Client: My target is a bacterial DUF3747 domain-containing protein, possibly a single domain of it: MRLPHLLVASIVAGALPAAAQSPIPPKEEQVMAAVLPLPENLRASARVIGYDAAGKFVELRAGSGMVCLAQYPKEKEFHVSCYHQSLEPFMARGRELRAGGTPSTQVDTVRFAEAKAGTLKLPSGPAALYQLFGGTLDPKAGTITGANRLYVVYIPYATGASTGLPEKPKGNDPWLMSPGTPKAHIMFTPSM

The starting design is a 92-residue minibinder: MNPEKVEEIIKNQSGIEELLKEFEKNPEKLADRFVEIGESKPEDMLDVLSAAIRVIKKMGEEVKSSPNYNPQLYEDVQSLYSLISSFLVKTL

Predicted structure:
Amino acid sequence: MRLPHLLVASIVAGALPAAAQSPIPPKEEQVMAAVLPLPENLRASARVIGYDAAGKFVELRAGSGMVCLAQYPKEKEFHVSCYHQSLEPFMARGRELRAGGTPSTQVDTVRFAEAKAGTLKLPSGPAALYQLFGGTLDPKAGTITGANRLYVVYIPYATGASTGLPEKPKGNDPWLMSPGTPKAHIMFTPSM
Amino acid sequence: MNPEKVEEIIKNQSGIEELLKEFEKNPEKLADRFVEIGESKPEDMLDVLSAAIRVIKKMGEEVKSSPNYNPQLYEDVQSLYSLISSFLVKTL
């Protein structure tokens, strides 16, 4: 619409480096916020991936056990995820495919074929993922208020039949999303 | 679906029923529609999801505080919250 034309014109006219106008938080703020989804005892050891001053997605802190992704800088509301490191090959492949131009609707078509072929590693057992979204971050206190939590357990190829879980949500009962696929996962959605 | 459309649907009781019917009929297609919005602008998808979640939570509060509280309607809103929230995981 009309707004994109104004943005393009501003970029061309500016000539300043993009890094000078970056909304990217300092590394320390990204690390502090990215681990908030985790139980406190897992936060210090987690690997953190986030954004350098140029906007490149890079490792901000080495770690093991869990991988935490800092918030995408252009996202307006707080949203961060952490997951067991056994999920990283699958998650990283998704990031790689998107960066290479694969449409978002085709990323799983590619990853599922690679997993079936045995060329993309999946977790050998259940693997947790934690999300925290919404709320108001206090960067100085290292706390967030009013956020919502999601708890997820990936079990590759799990089905409703193999788990006894419904494959559709009902209230806040646990349910299985993407049943029978390499990314089959249990959703544990707390009450609103 | 854009944020204004989501808010309009959720404020209308028949809009909630339409979303639940679409979910029951084809949950993978509903998720794919949100992913398609994000193909060209990933931030647009996340902003749409965030807006939808805020509206769903407000609706849940209104249903729960209604003088004629309907537990089944509240459960339906919670089911929608669970579905829409799950799309935040799908972006990974």

How does it sit?

Consultant: The structures and every verdict on binding come from computation, not measurement. The binder's fifth helix lies across target strands bearing Phe133, Leu150, Trp175 and Met187. Its fourth helix meets the target's charged loop of Glu75, Lys76 and Glu77, while the second and third helices add peripheral contacts.

Client: Call the best design so far the parent. What does binder Ser85 to Val do to it?

Consultant: Ser85, in the fifth helix, rests against target Leu150. The swap is predicted to be neutral, so the parent stays. Valine also reaches target Phe133 and Thr189, but binder Glu39 loses hydrogen bonds, which may offset any gain.

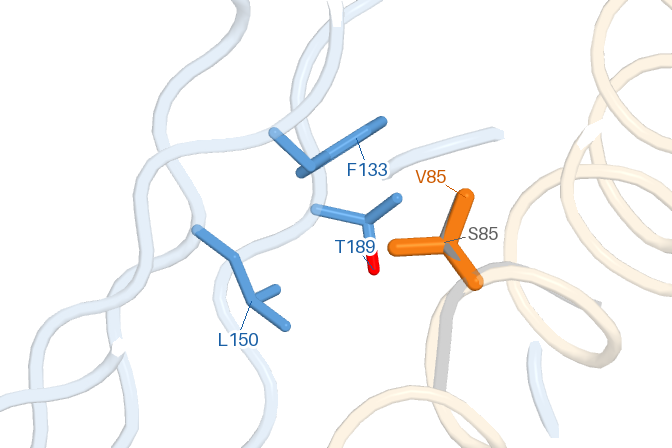
Ser85 to Val, with the old side chain gray, the new one orange, and target Phe133, Leu150 and Thr189 blue. Here and below, any dashes link polar atoms that lie close in one sampled model; the text goes by what most predictions agree on, which may be fewer bonds.

Client: What about Ser50 to His with Leu88 to Phe?

Consultant: Ser50, in the fourth helix, touches target Glu77; Leu88, in the fifth, lies against target His79, Phe133 and Leu150. The pair outperforms the parent in silico and replaces it. In a shifted pose, His50 hydrogen-bonds to target Glu75, and Phe88 adds a backbone hydrogen bond to target His79. A donor plausibly suits the acidic loop, and a ring its aromatic neighbors, but neither swap can be credited alone.

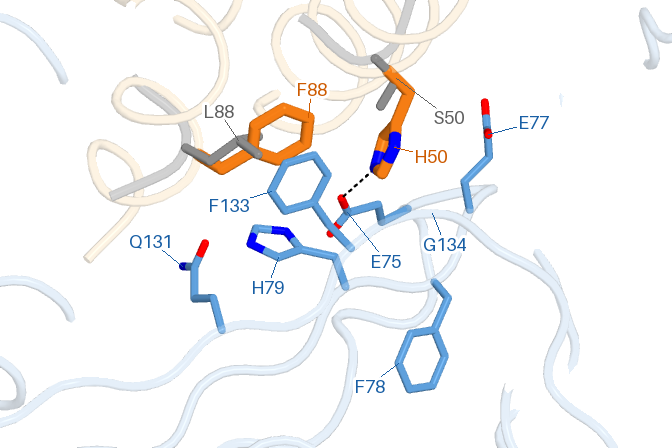
Ser50 to His and Leu88 to Phe, with target Glu75, Glu77, His79 and Phe133.

Client: And Phe23 to Tyr, in the second helix?

Consultant: Phe23 contacts target Lys168, Pro169 and Trp175. Affinity is expected to stay much the same, and the swap is dropped. Tyrosine loses only the Trp175 contact, which apparently matters little here.

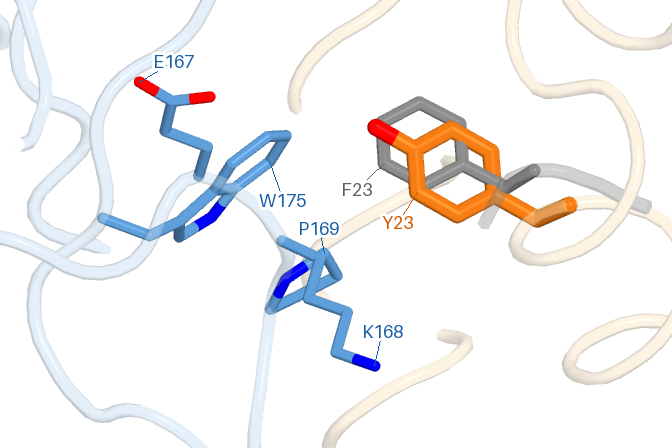
Phe23 to Tyr, with target Lys168, Pro169 and Trp175.

Client: How do Asp44 to Leu and Asp47 to Asn fare?

Consultant: Asp44, in a loop, has no lasting partner, while Asp47, in the fourth helix, forms a salt bridge with target Lys76. This step is computed to be neutral and is not kept. Leu44 meets target Leu16 and Asn47 hydrogen-bonds to the Lys76 backbone, perhaps compensating for the lost charge pair.

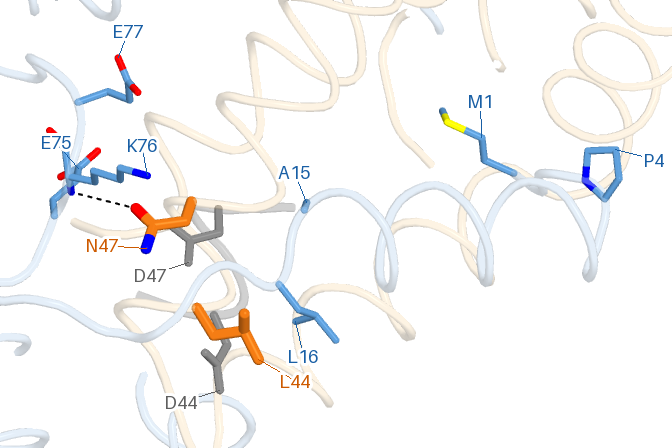
Asp44 to Leu and Asp47 to Asn, with target Leu16 and Lys76.

Client: Take Glu39 to Tyr, Pro42 to Phe and Ala51 to Phe.

Consultant: Glu39, in the third helix, contacts target Pro103 and Ser104; loop residue Pro42 grazes target Tyr72; Ala51, in the fourth helix, has no regular contact. The trio only matches the parent in silico and is set aside. Phe42 settles against Tyr72, but the other new rings find no steady partner, so gains and losses may cancel.

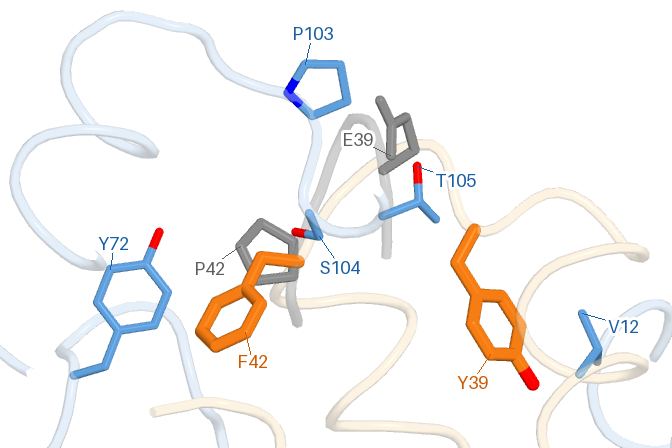
Glu39 to Tyr and Pro42 to Phe, with target Tyr72, Pro103 and Ser104.

Client: What comes of Asn2 to Ser with Ala51 to Lys?

Consultant: Neither Asn2, near the binder's N-terminus, nor Ala51 engages the target consistently. Predicted affinity holds level, and the parent stands. Lys51 merely brushes target Gly14, Ala15 and Leu16, probably too lightly to matter.

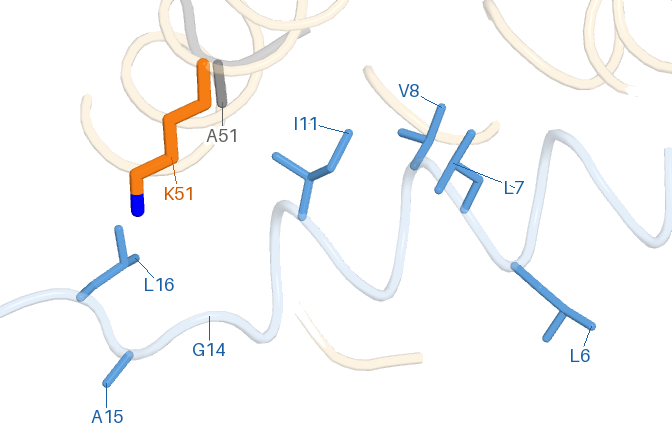
Ala51 to Lys, with target Gly14, Ala15 and Leu16.

Client: How about Ser14 to Thr, Arg33 to Gln and Glu43 to Phe?

Consultant: Ser14, in a loop, and Arg33, in the third helix, lack stable target contacts. Loop residue Glu43 hydrogen-bonds to target Tyr72 and touches Lys74. This variant is expected to be a stronger binder and becomes the parent. The pose shifts, Phe43 leans on Tyr72, and some third-helix contacts disappear. Aromatic packing could contribute, though the three swaps cannot be separated.

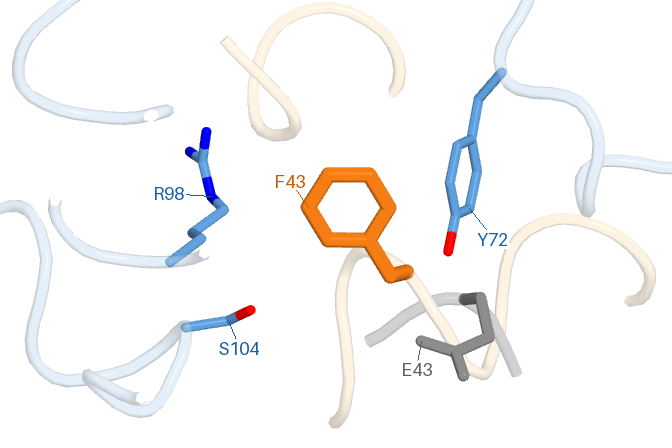
Glu43 to Phe, with the old binder laid onto the new pose, and target Tyr72, Arg98 and Ser104.

Client: And Phe87 to Val?

Consultant: Phe87, in the fifth helix, sits against target Met177. The prediction is neutral, so phenylalanine stays. Valine gives up that contact while binder Val89 gains one with target Met187, suggesting that this ring is dispensable.

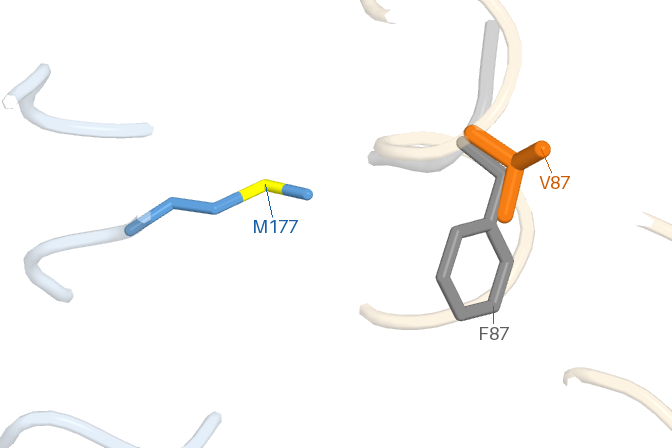
Phe87 to Val, with target Met177.

Client: What happens with Leu46 to Tyr, Tyr81 to Pro and Ser85 to Leu?

Consultant: Leu46, in the fourth helix, touches target Glu75. In the fifth, Tyr81 hydrogen-bonds to target Asn148 and lies against Thr189 and Met192, while Ser85 meets target Phe133. The step is predicted to be strongly deleterious and is rejected. Tyr46 and Leu85 add contacts, but Pro81 retains only Met192, which binder Tyr74 and Val77 no longer reach. Proline lacks a backbone amide hydrogen and may distort the helix, although the other swaps could share the blame.

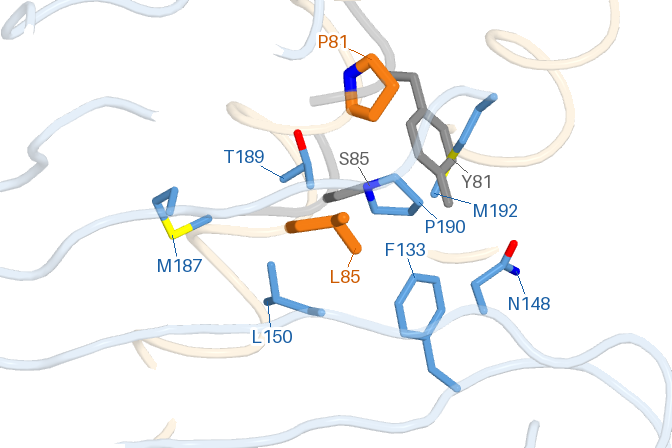
Tyr81 to Pro and Ser85 to Leu, with target Phe133, Asn148, Leu150 and Met192.

Client: What does Ser85 to Leu do alone?

Consultant: Again the serine starts against target Phe133. The variant underperforms in silico, less severely than the triple swap, and is discarded. Leucine adds target Leu150, but the pose moves and binder Gln78, Tyr81 and Ser82 lose contacts. Since valine is tolerated in an earlier parent, the likely problem is size rather than hydrophobicity.

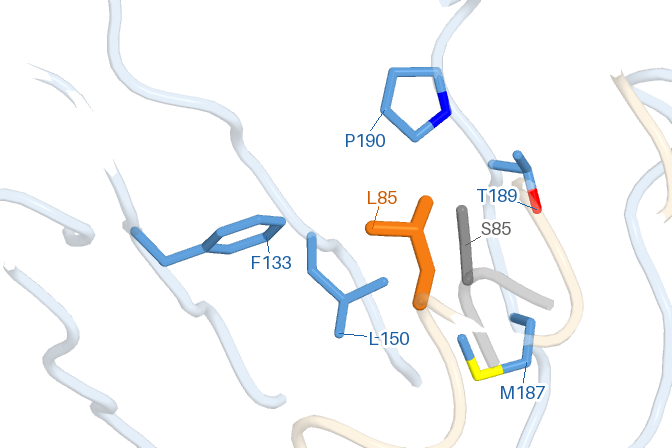
Ser85 to Leu, with target Phe133, Leu150 and Thr189.

Client: Consider binder Glu75 to Ser with Leu92 to Pro.

Consultant: The binder's Glu75, in the fifth helix, touches target Lys170. Terminal Leu92 rests on target Met91 and Leu129, its backbone hydrogen-bonded to Arg111. The computed effect is neutral, leaving the parent in place. Both new residues make only glancing contacts, so these positions seem to have some latitude, perhaps helped by new packing from binder Pro42 and Val89.

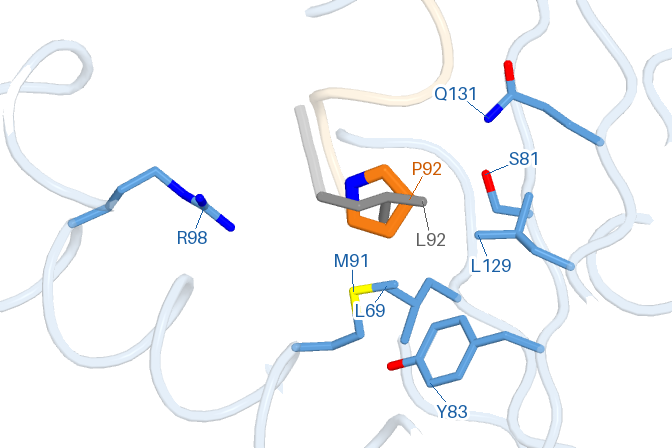
Leu92 to Pro, with target Met91, Arg98 and Leu129.

Client: And Leu46 to Gln with Ser82 to Trp?

Consultant: Leu46 lies against target Glu75; Ser82, in the fifth helix, hydrogen-bonds to the backbone of target Gly171 and touches Thr189. These swaps are expected to reduce affinity and are not kept. Gln46 preserves its contact. Trp82 reaches target Leu150 and Pro190 but forfeits the hydrogen bond, and binder Gln78 loses its own to target Met192. The bulky ring may displace the helix, though its effect is not isolated.

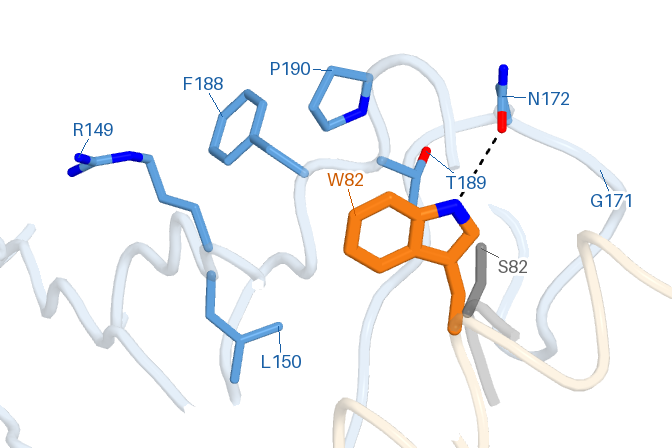
Ser82 to Trp, with target Leu150, Gly171, Thr189 and Pro190.

Client: What about Leu49 to Ala?

Consultant: Leu49, in the fourth helix, has no persistent target contact. The swap is predicted to be beneficial and is carried forward. Alanine has none either, though binder Val89 now meets target Met187. A smaller side chain might let the helices settle differently, but the contacts offer no firm explanation.

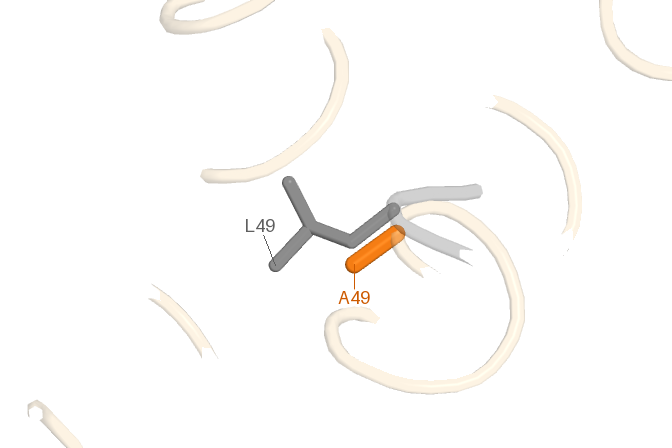
Leu49 to Ala, with no target residue close enough to be drawn.

Client: How does Lys41 to Tyr compare?

Consultant: Lys41 sits in a loop without a steady target partner. The variant performs like the parent in silico and is passed over. Tyrosine finds no partner either, which probably explains the indifference.

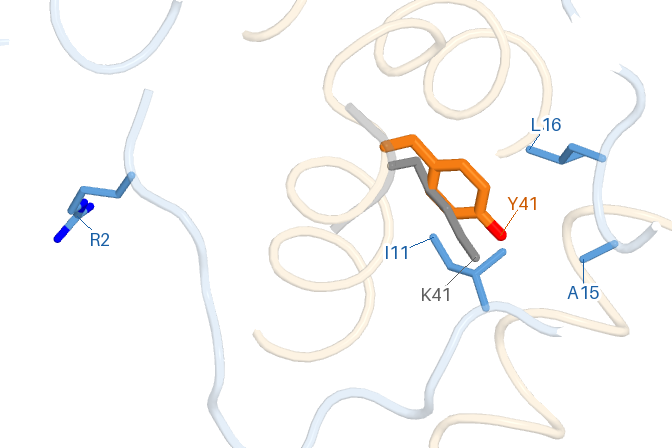
Lys41 to Tyr, with target Arg2, Ile11, Ala15 and Leu16.

Client: What follows from His50 to Glu with Phe88 to Asp?

Consultant: His50 hydrogen-bonds to target Glu75 and touches Glu77 and Phe133; Phe88 nestles against target His79 and Phe133. The pair is computed to be highly unfavorable, so the parent remains. Glu50 puts negative charge beside both target glutamates, and Asp88 keeps the backbone hydrogen bonds but loses the packing against His79. Repulsion and lost aromatic contact are both plausible causes.

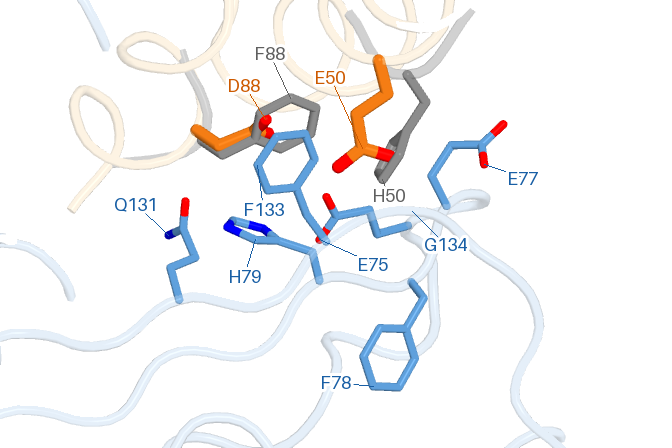
His50 to Glu and Phe88 to Asp, with target Glu75, Glu77, His79 and Phe133.

Client: And Ser40 to Asp with binder Glu75 to Asp?

Consultant: Ser40, in the third helix, has no regular contact, and binder Glu75 rests against target Lys170. This design is expected to be a much weaker binder and is dropped. Asp40 skims target Lys76, and Asp75 forms a salt bridge with Lys170, so the contacts do not explain the result. Aspartate's poor helix propensity is one possibility, as both sites are helical.

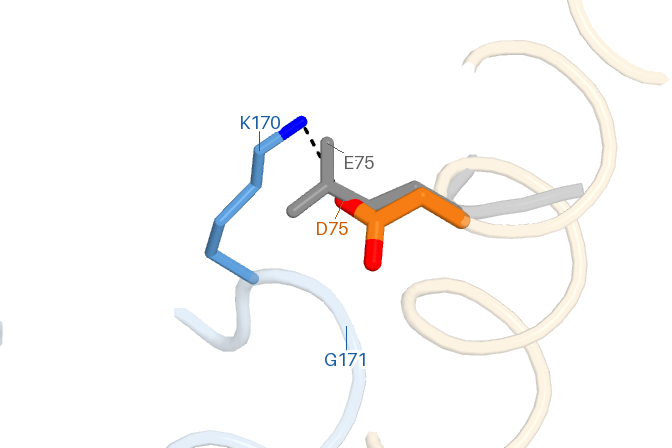
Binder Glu75 to Asp, with target Lys170 and Gly171.

Client: What about Phe43 to Tyr with Lys90 to Met?

Consultant: In this parent Phe43 has no stable target contact, and Lys90, in the fifth helix, just grazes target Lys183. The step is predicted to be deleterious and is not adopted. Neither new residue engages the target, but the pose shifts and binder Val89 leaves target Met187. The cause is unclear and may be indirect.

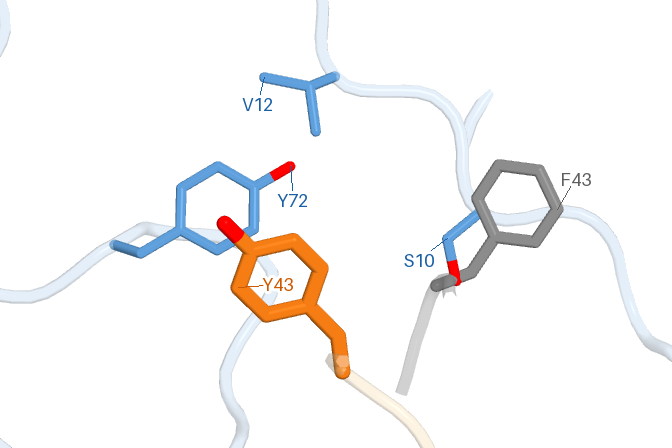
Phe43 to Tyr, with the old binder laid onto the new pose, and target Ser10, Val12 and Tyr72.

Client: Which design ranks highest overall?

Consultant: It is this one: MNPEKVEEIIKNQTGIEELLKEFEKNPEKLADQFVEIGESKPFDMLDVAHAAIRVIKKMGEEVKSSPNYNPQLYEDVQSLYSLISSFFVKTL

It carries Ser14 to Thr, Arg33 to Gln, Glu43 to Phe, Leu49 to Ala, Ser50 to His and Leu88 to Phe. It far outperforms the starting design in silico, and its interface is predicted with confidence.

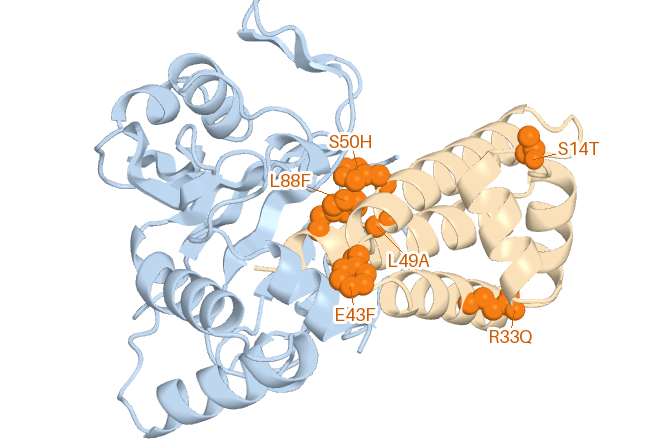
The whole final complex, with the target pale blue, the binder pale orange, and side chains that differ from the start as orange spheres.

Client: So what does this target want from a binder?

Consultant: The predictions favor an interface carried by the fourth and fifth helices. On the fourth, they favor donors and complementary charges facing the target's loop: His50 bonds to target Glu75, and Arg54 pairs with target Glu77. On the fifth, they favor aromatic Phe88 against target His79 and Phe133, Tyr81 at target Asn148, and polar Gln78 bonding to the backbone of target Met192. Between these, small side chains at binder positions 82 and 85 appear to let the helix lie close, while hydrophobic Val89 meets target Met187. Away from direct contact, alanine is preferred to leucine at binder position 49.

The predictions argue against leucine at position 85. With less certainty, because the swaps come in combination, they also disfavor proline at 81, tryptophan at 82, acidic residues at 50 and 88, aspartates at 40 and 75, and Tyr43 together with Met90. Added hydrophobic contacts at the rim do not reliably raise predicted affinity, so the close fit of the two main helices deserves priority.